The target is a bacterial GYD domain-containing protein.

Target sequence: MSTFIMFGKYTAEGFTNMSQERTEKIVEIIKKRNGNILKMFAILGEYDLLFLVDFQNTKTAMQTSVEISHYSGISFSTSPALPVEMFDELMGGGFFSDWESPQS

Starting binder sequence: SKEIDEAKRKLEEAHRSGNEIAIAQAMTRYVQLLVPAQDEGEIEEALTLLRSVYETIKDPDIKERVGDYIDFLEEMIEELRNQ

Predicted starting complex, target first:
Amino acid sequence: MSTFIMFGKYTAEGFTNMSQERTEKIVEIIKKRNGNILKMFAILGEYDLLFLVDFQNTKTAMQTSVEISHYSGISFSTSPALPVEMFDELMGGGFFSDWESPQS
Amino acid sequence: SKEIDEAKRKLEEAHRSGNEIAIAQAMTRYVQLLVPAQDEGEIEEALTLLRSVYETIKDPDIKERVGDYIDFLEEMIEELRNQ
Repeated sequence: MSTFIMFGKYTAEGFTNMSQERTEKIVEIIKKRNGNILKMFAILGEYDLLFLVDFQNTKTAMQTSVEISHYSGISFSTSPALPVEMFDELMGGGFFSDWESPQS
Repeated sequence: SKEIDEAKRKLEEAHRSGNEIAIAQAMTRYVQLLVPAQDEGEIEEALTLLRSVYETIKDPDIKERVGDYIDFLEEMIEELRNQ
């Protein structure tokens, strides 16, 4: 399982067609592909939505991104996310070595 | 498109640097732009480059991610060809 960040941006049609039913269908599509939804946020800025989702692999995340975009009319841009500790280790250390993770 | 061409150039630059994190970052952006474009020629070009990059990746996790992008694009282009 790997964490992915899904940034959503409404189209004009997507905004006017917002509904609880559409949100439930998006969640259903994610879960059908074995996505584990960690968080869903509405964003007050450049993007309109942010989903944090665990998927088995990058291929599944991309397929899901395409499917929910097509269904909803919301344009999703999906990025893999690394824990900063893993990123620091891969870069040879020292970038986040003083980083302290927030307590869960 | 102009954005896709720039993303391709940035991936080529990252590949020349040998920095596998930079490669993964540039590749993610490149693939993200190809999805809405749905152009066979641009996807073919991307597959050629990604397969070349794949052969050079040493980190097993990054190599798997590059392979996943290749598999995704191969499915995408196959769908376009069957329409």

All structures and outcomes here are computed predictions, untested by experiment.

Round 1 changes binder isoleucine 21 to tryptophan and phenylalanine 72 to asparagine. Ile21 rests against target Phe87, Leu90 and Met91, and Phe72 against target Met62, Gln63 and Val66. With these edits, predicted association seems to deteriorate. The variant has no reliable placement; crowding at 21 or lost nonpolar surface at 72 could be responsible.

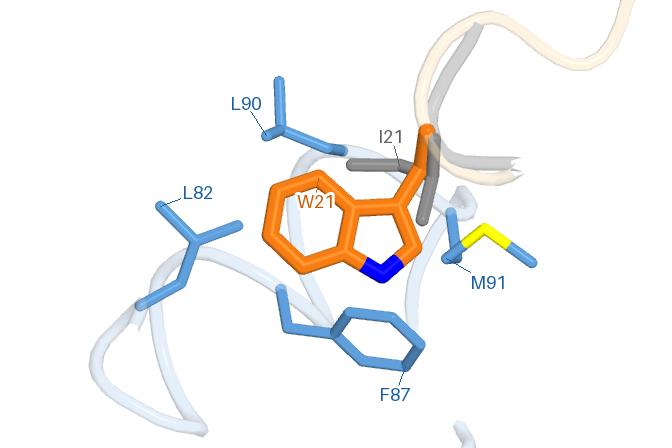
Isoleucine 21 to tryptophan, overlaid on the earlier pose (old side chain gray, new orange), with target Phe87, Leu90 and Met91 in blue. Throughout, dashed lines are the polar contacts of just the one model drawn; the text counts only contacts that most of the models share.

Round 2 changes isoleucine 21 to leucine and glutamate 75 to aspartate. Ile21 meets the same hydrophobic patch, while Glu75 forms a salt bridge with target Lys59 and a hydrogen bond with target Gln63. Computed against the reference, still the starting binder, the outcome is positive for binding, and this variant becomes the reference. Leu21 touches target Phe87 and Met91, and Asp75 keeps only the salt bridge. These sparser contacts do not explain the gain.

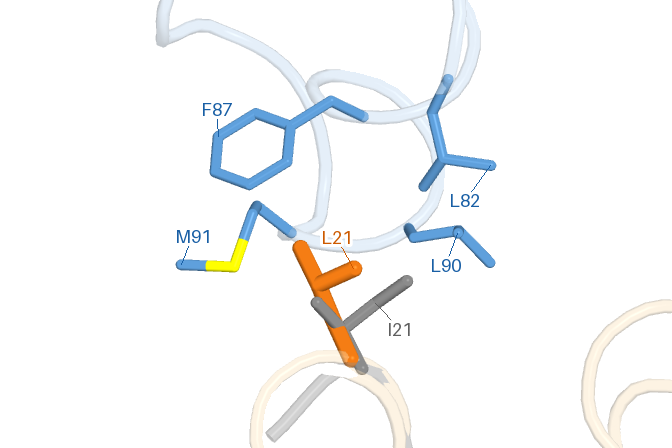
Isoleucine 21 to leucine, with target Phe87, Leu90 and Met91.

Round 3 changes tyrosine 69 to tryptophan and phenylalanine 72 to glutamate. Both rings lie along one target helix, the first on Thr58 and Met62, the second on Met62, Gln63 and Val66. Predicted binding goes down sharply. No dependable pose emerges, perhaps because tryptophan is too bulky or glutamate brings charge onto a largely nonpolar surface.

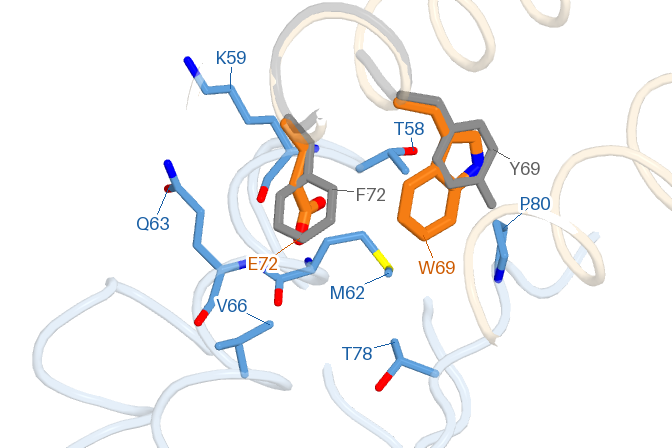
Tyrosine 69 to tryptophan and phenylalanine 72 to glutamate, overlaid on the earlier pose, with target Thr58, Met62 and Val66.

Round 4 changes glutamine 25 to phenylalanine and aspartate 75 to threonine. Gln25 grazes target Phe87, and Asp75 pairs with target Lys59. With this pair, modelled association seems to deteriorate greatly. The binder's placement becomes uncertain. Threonine cannot form the salt bridge, though the new ring may also interfere.

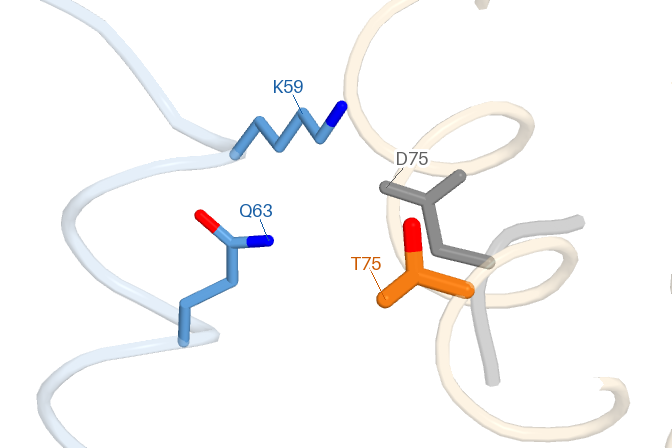
Aspartate 75 to threonine, with target Lys59 and Gln63.

Round 5 changes binder aspartate 59 to isoleucine and aspartate 68 to glutamine. Asp59, in a loop, brushes target Leu90. Asp68 lies against target Thr58 and Lys59, hydrogen bonding to the former's backbone. Against the reference, the computed outcome is strongly negative for binding. No trustworthy pose results; one possibility is that the backbone bond needs aspartate's short reach.

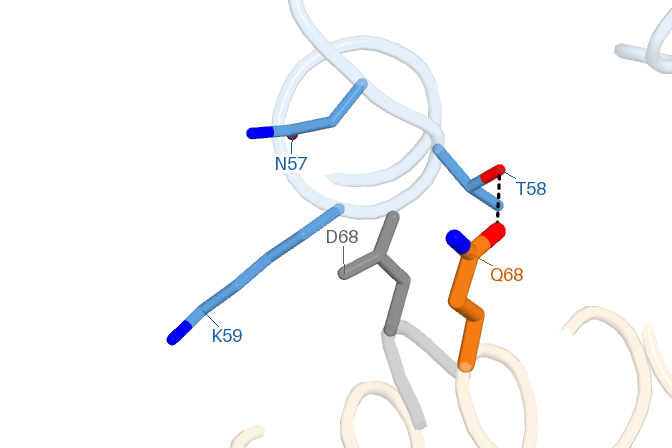
Aspartate 68 to glutamine, with target Asn57, Thr58 and Lys59.

Round 6 changes leucine 21 to arginine and threonine 28 to valine, both in the binder's second helix. Leu21 contacts target Phe87 and Met91, while Thr28 skims target Thr78, Ser79 and Pro80. Expected binding goes far down. The complex is too uncertain to read, but a charge in the hydrophobic patch is a plausible cause.

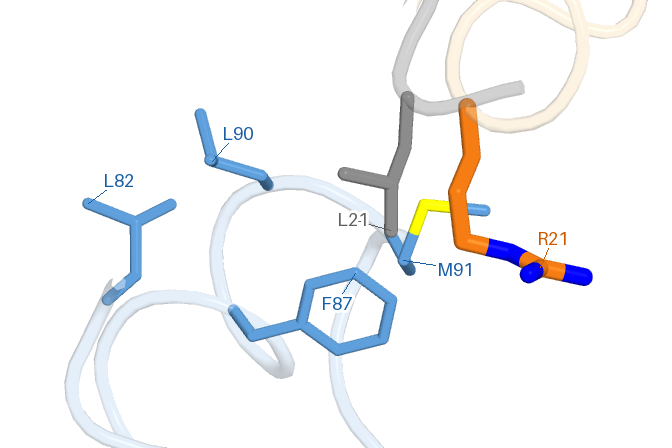
Leucine 21 to arginine, with target Phe87, Leu90 and Met91.

Round 7 changes binder aspartate 59 to asparagine and arginine 65 to glutamine. Asp59 just reaches target Leu90; Arg65 hydrogen bonds to target Thr58 and leans on it and Pro80. With these edits, predicted association seems to improve, and both are kept. Binder Asn59 and Leu21 now contact target Leu90, while Gln65 retains the packing without the hydrogen bond. Neutral side chains may sit more easily beside this nonpolar region.

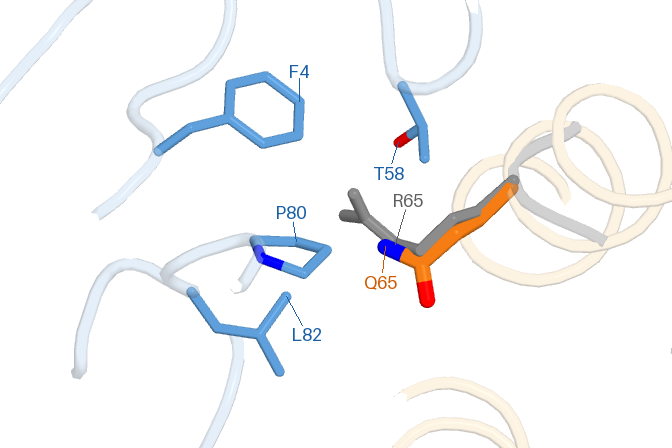
Arginine 65 to glutamine, with target Thr58 and Pro80.

Round 8 changes only leucine 21 to lysine. Leu21 sits against target Phe87, Leu90 and Met91. Computed against the reference, the result is strongly negative for binding. Lys21 still reaches Phe87 and Met91 but loses Leu90. Its carbon chain can mimic part of leucine, but drawing its charge out of water is probably costly.

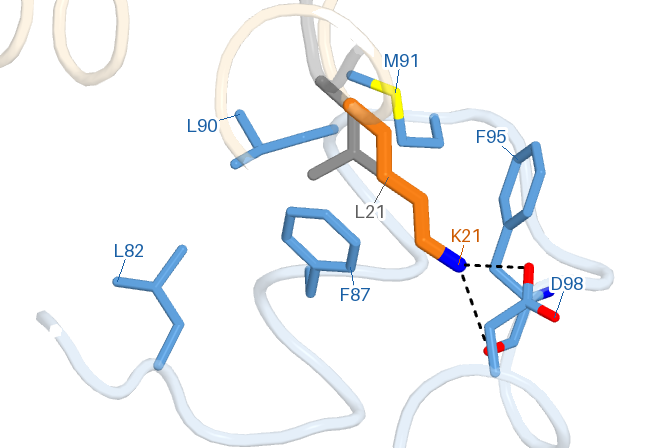
Leucine 21 to lysine, with target Phe87, Leu90 and Met91.

Round 9 changes valine 35 to glycine and aspartate 61 to tyrosine. Val35 lightly touches target Met62 and Val66, and Asp61, in the fourth helix, meets target Met86. Predicted binding goes up substantially, and both edits enter the reference. Tyr61 covers target Leu82, Leu90 and Met91, while Gly35 grazes target Val66. Binder Asn59 trades packing on Leu90 for a hydrogen bond to its backbone, binder Ile62 reaches Met91, and binder Gln65 hydrogen bonds to target Thr58, although binder Leu21 loses Leu90 and Met91. Replacing a charge with a ring at the hydrophobic patch likely helps, but neither edit is tested alone.

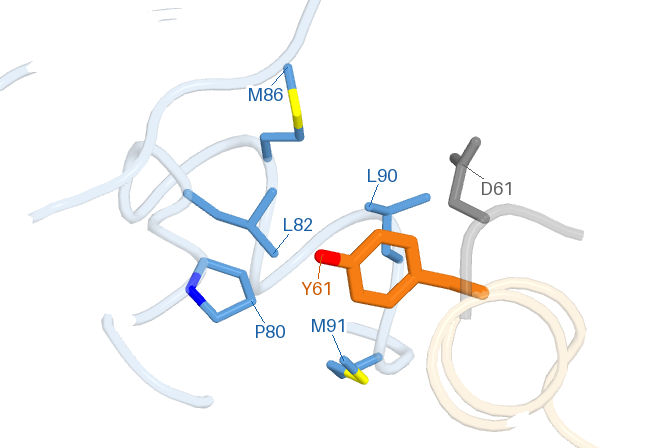
Aspartate 61 to tyrosine, with target Leu82, Leu90 and Met91.

Round 10 changes glutamine 32 to asparagine. Gln32 faces a target strand, touching Ser77 and hydrogen bonding to Ser79 and the Thr78 backbone. With this edit, modelled association seems to improve, and it is carried forward. Asn32 gives up the Ser79 bond, keeps the backbone bond and nestles against target Met62, Ser77 and Thr78. The backbone of binder Pro36 gains a hydrogen bond to target His70. The shorter amide may let the surfaces settle closer.

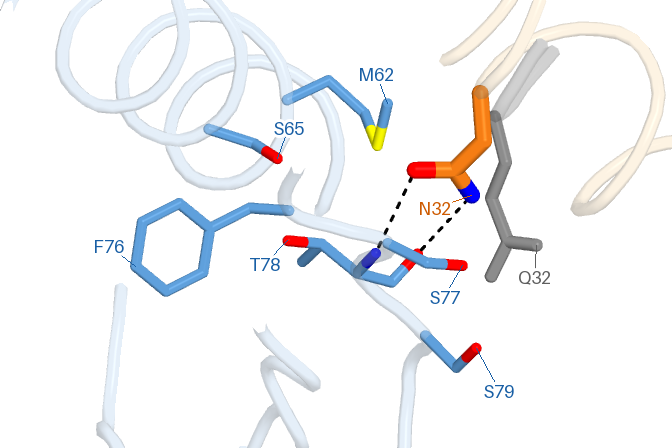
Glutamine 32 to asparagine, with target Met62, Ser77, Thr78 and Ser79.

Round 11 changes asparagine 32 to leucine and glutamine 38 to aspartate. Asn32 bonds to the target Thr78 backbone, and Gln38, in a loop, rests on target His70. Against the reference, the computed outcome is strongly negative for binding. Leu32 preserves the packing but cannot make the bond, and Asp38 has no lasting contact. Binder Pro36 also loses target His70, and binder Met76 loses target Val66. Either edit could be responsible.

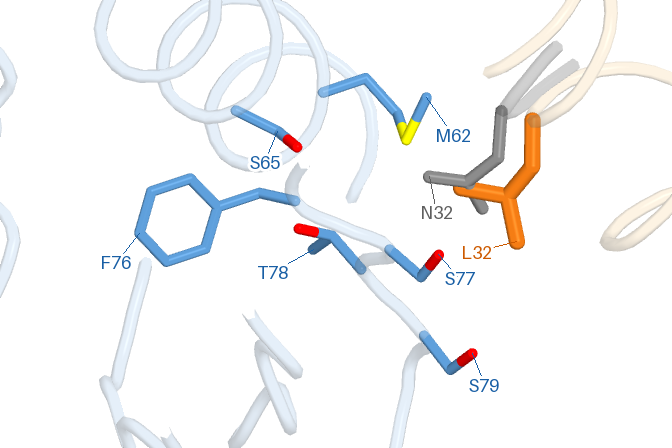
Asparagine 32 to leucine, with target Met62, Ser77 and Thr78.

Round 12 changes asparagine 32 to serine. Asn32 contacts target Met62, Ser77 and Thr78. Predicted binding goes down steeply. Ser32 only skims Met62 and Ser77, and binder Asp68 loses its packing against target Lys59. Though polar, serine seems too short to fill the site or reach the strand's backbone.

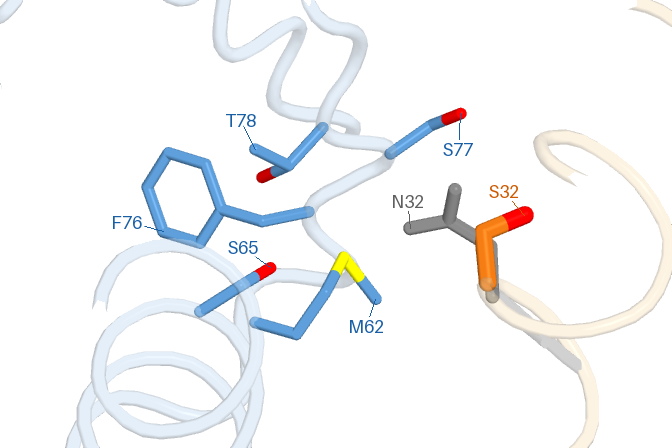
Asparagine 32 to serine, with target Met62, Ser77 and Thr78.

Round 13 changes asparagine 32 to histidine and phenylalanine 72 to tyrosine. Asn32 holds the target strand, while Phe72 spans target Lys59, Met62, Gln63 and Val66. With both edits, predicted association seems to deteriorate severely. No credible pose remains. Histidine's ring or tyrosine's extra hydroxyl may not fit these sites.

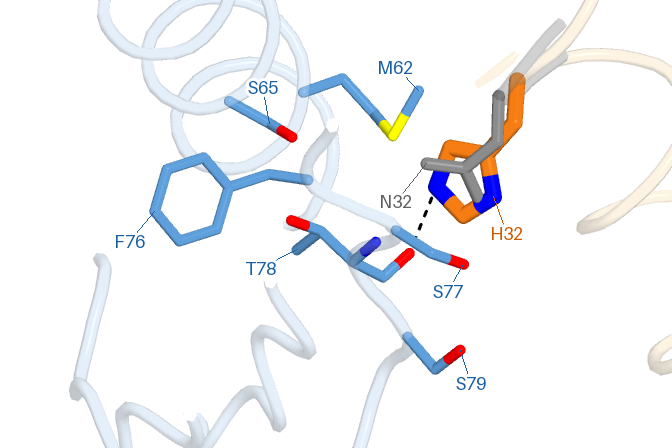
Asparagine 32 to histidine, with target Met62, Ser77 and Thr78.

Round 14 changes tyrosine 61 to methionine and tyrosine 69 to asparagine. Tyr61 covers target Leu82, Leu90 and Met91, and Tyr69 covers target Thr58 and Met62. Computed against the reference, the result is heavily negative for binding. Met61 swaps target Met91 for Met86, and Asn69 scarcely reaches the old ring's partners. The hydrogen bonds from binder Pro36 and Asn59 vanish, as does the packing of binder Ile62. Losing either broad ring may loosen the interface.

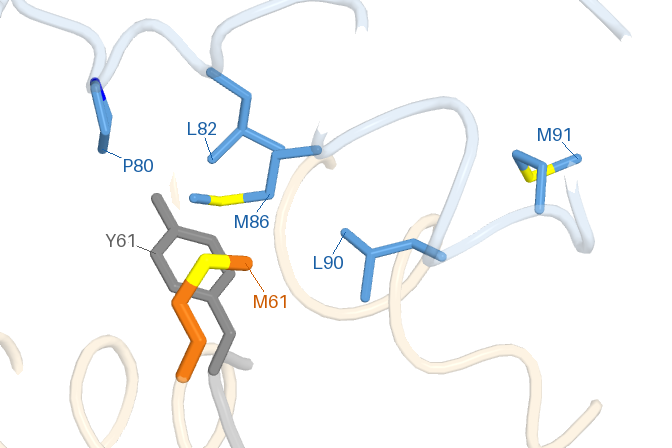
Tyrosine 61 to methionine, with target Leu82, Met86, Leu90 and Met91.

Round 15 changes tyrosine 61 to tryptophan and aspartate 68 to histidine. Tyr61 occupies the hydrophobic patch, and Asp68 bonds to the target Thr58 backbone. Expected binding goes down. Trp61 keeps the same partners, and His68 touches target Asn57, Thr58 and Lys59 without the bond. Binder Asn59 gains target Met91, while binder Thr28 loses target Ser79. The missing bond is a likely cause, though tryptophan's bulk may contribute.

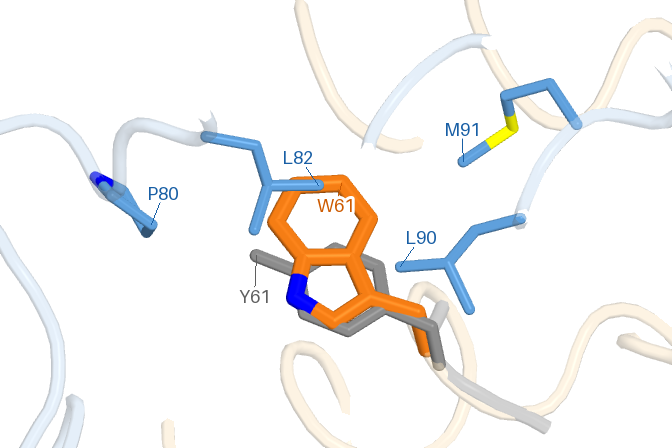
Tyrosine 61 to tryptophan, with target Leu82, Leu90 and Met91.

Round 16 changes glutamine 65 to threonine and aspartate 75 to glutamine. Gln65 hydrogen bonds to target Thr58, and Asp75 pairs with target Lys59. With these edits, modelled association seems to deteriorate. Thr65 merely brushes target Thr58 and Pro80, while Gln75 hydrogen bonds to target Lys59 and Gln63. These new bonds may not repay the lost salt bridge and Thr58 bond.

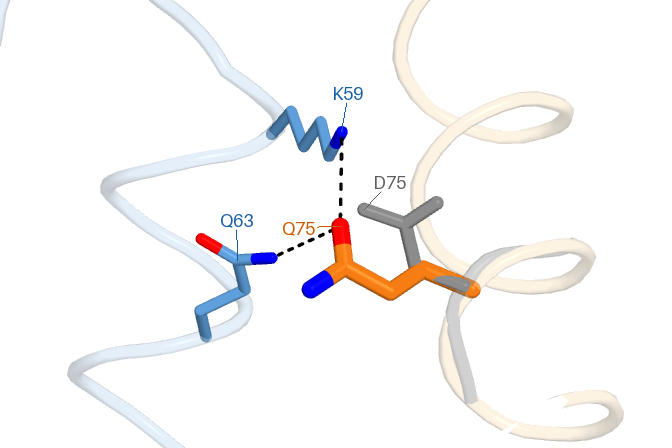
Aspartate 75 to glutamine, with target Lys59 and Gln63.

The best design is the reference from round 10, predicted to bind far better than the start. Its edited residues are Leu21, Asn32, Gly35, Asn59, Tyr61, Gln65 and Asp75.

Final binder sequence: SKEIDEAKRKLEEAHRSGNELAIAQAMTRYVNLLGPAQDEGEIEEALTLLRSVYETIKNPYIKEQVGDYIDFLEDMIEELRNQ

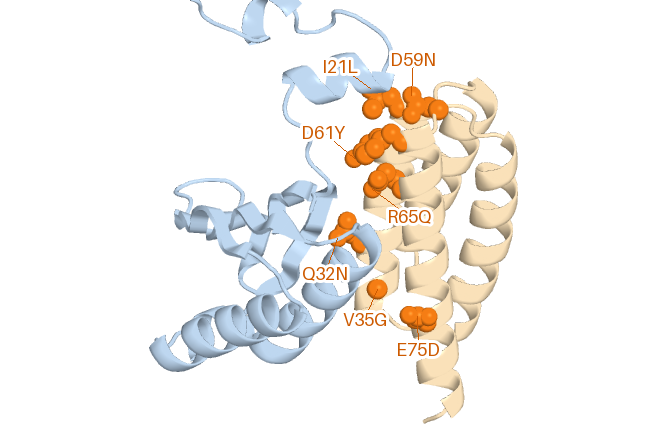
The final complex, target pale blue and binder pale orange, with side chains that differ from the start as orange spheres.

The predictions favor a binder that meets the target's hydrophobic patch (Leu82, Phe87, Leu90 and Met91) with leucine at 21 and tyrosine at 61, supported by isoleucine at 62 and neutral amides at 59 and 65. Along the target helix from Thr58 to Val66, they favor the rings of binder Tyr69 and Phe72, with aspartate at 68 for the backbone hydrogen bond and an acid at 75 for target Lys59. At the target strand, asparagine at binder position 32 best combines packing with a bond to the Thr78 backbone. The clearest things to avoid are a positive charge at 21 and a side chain as short as serine at 32. Paired edits also caution, less directly, against leucine or histidine at 32, replacing the rings at 69 and 72, and removing the acids at 68 and 75.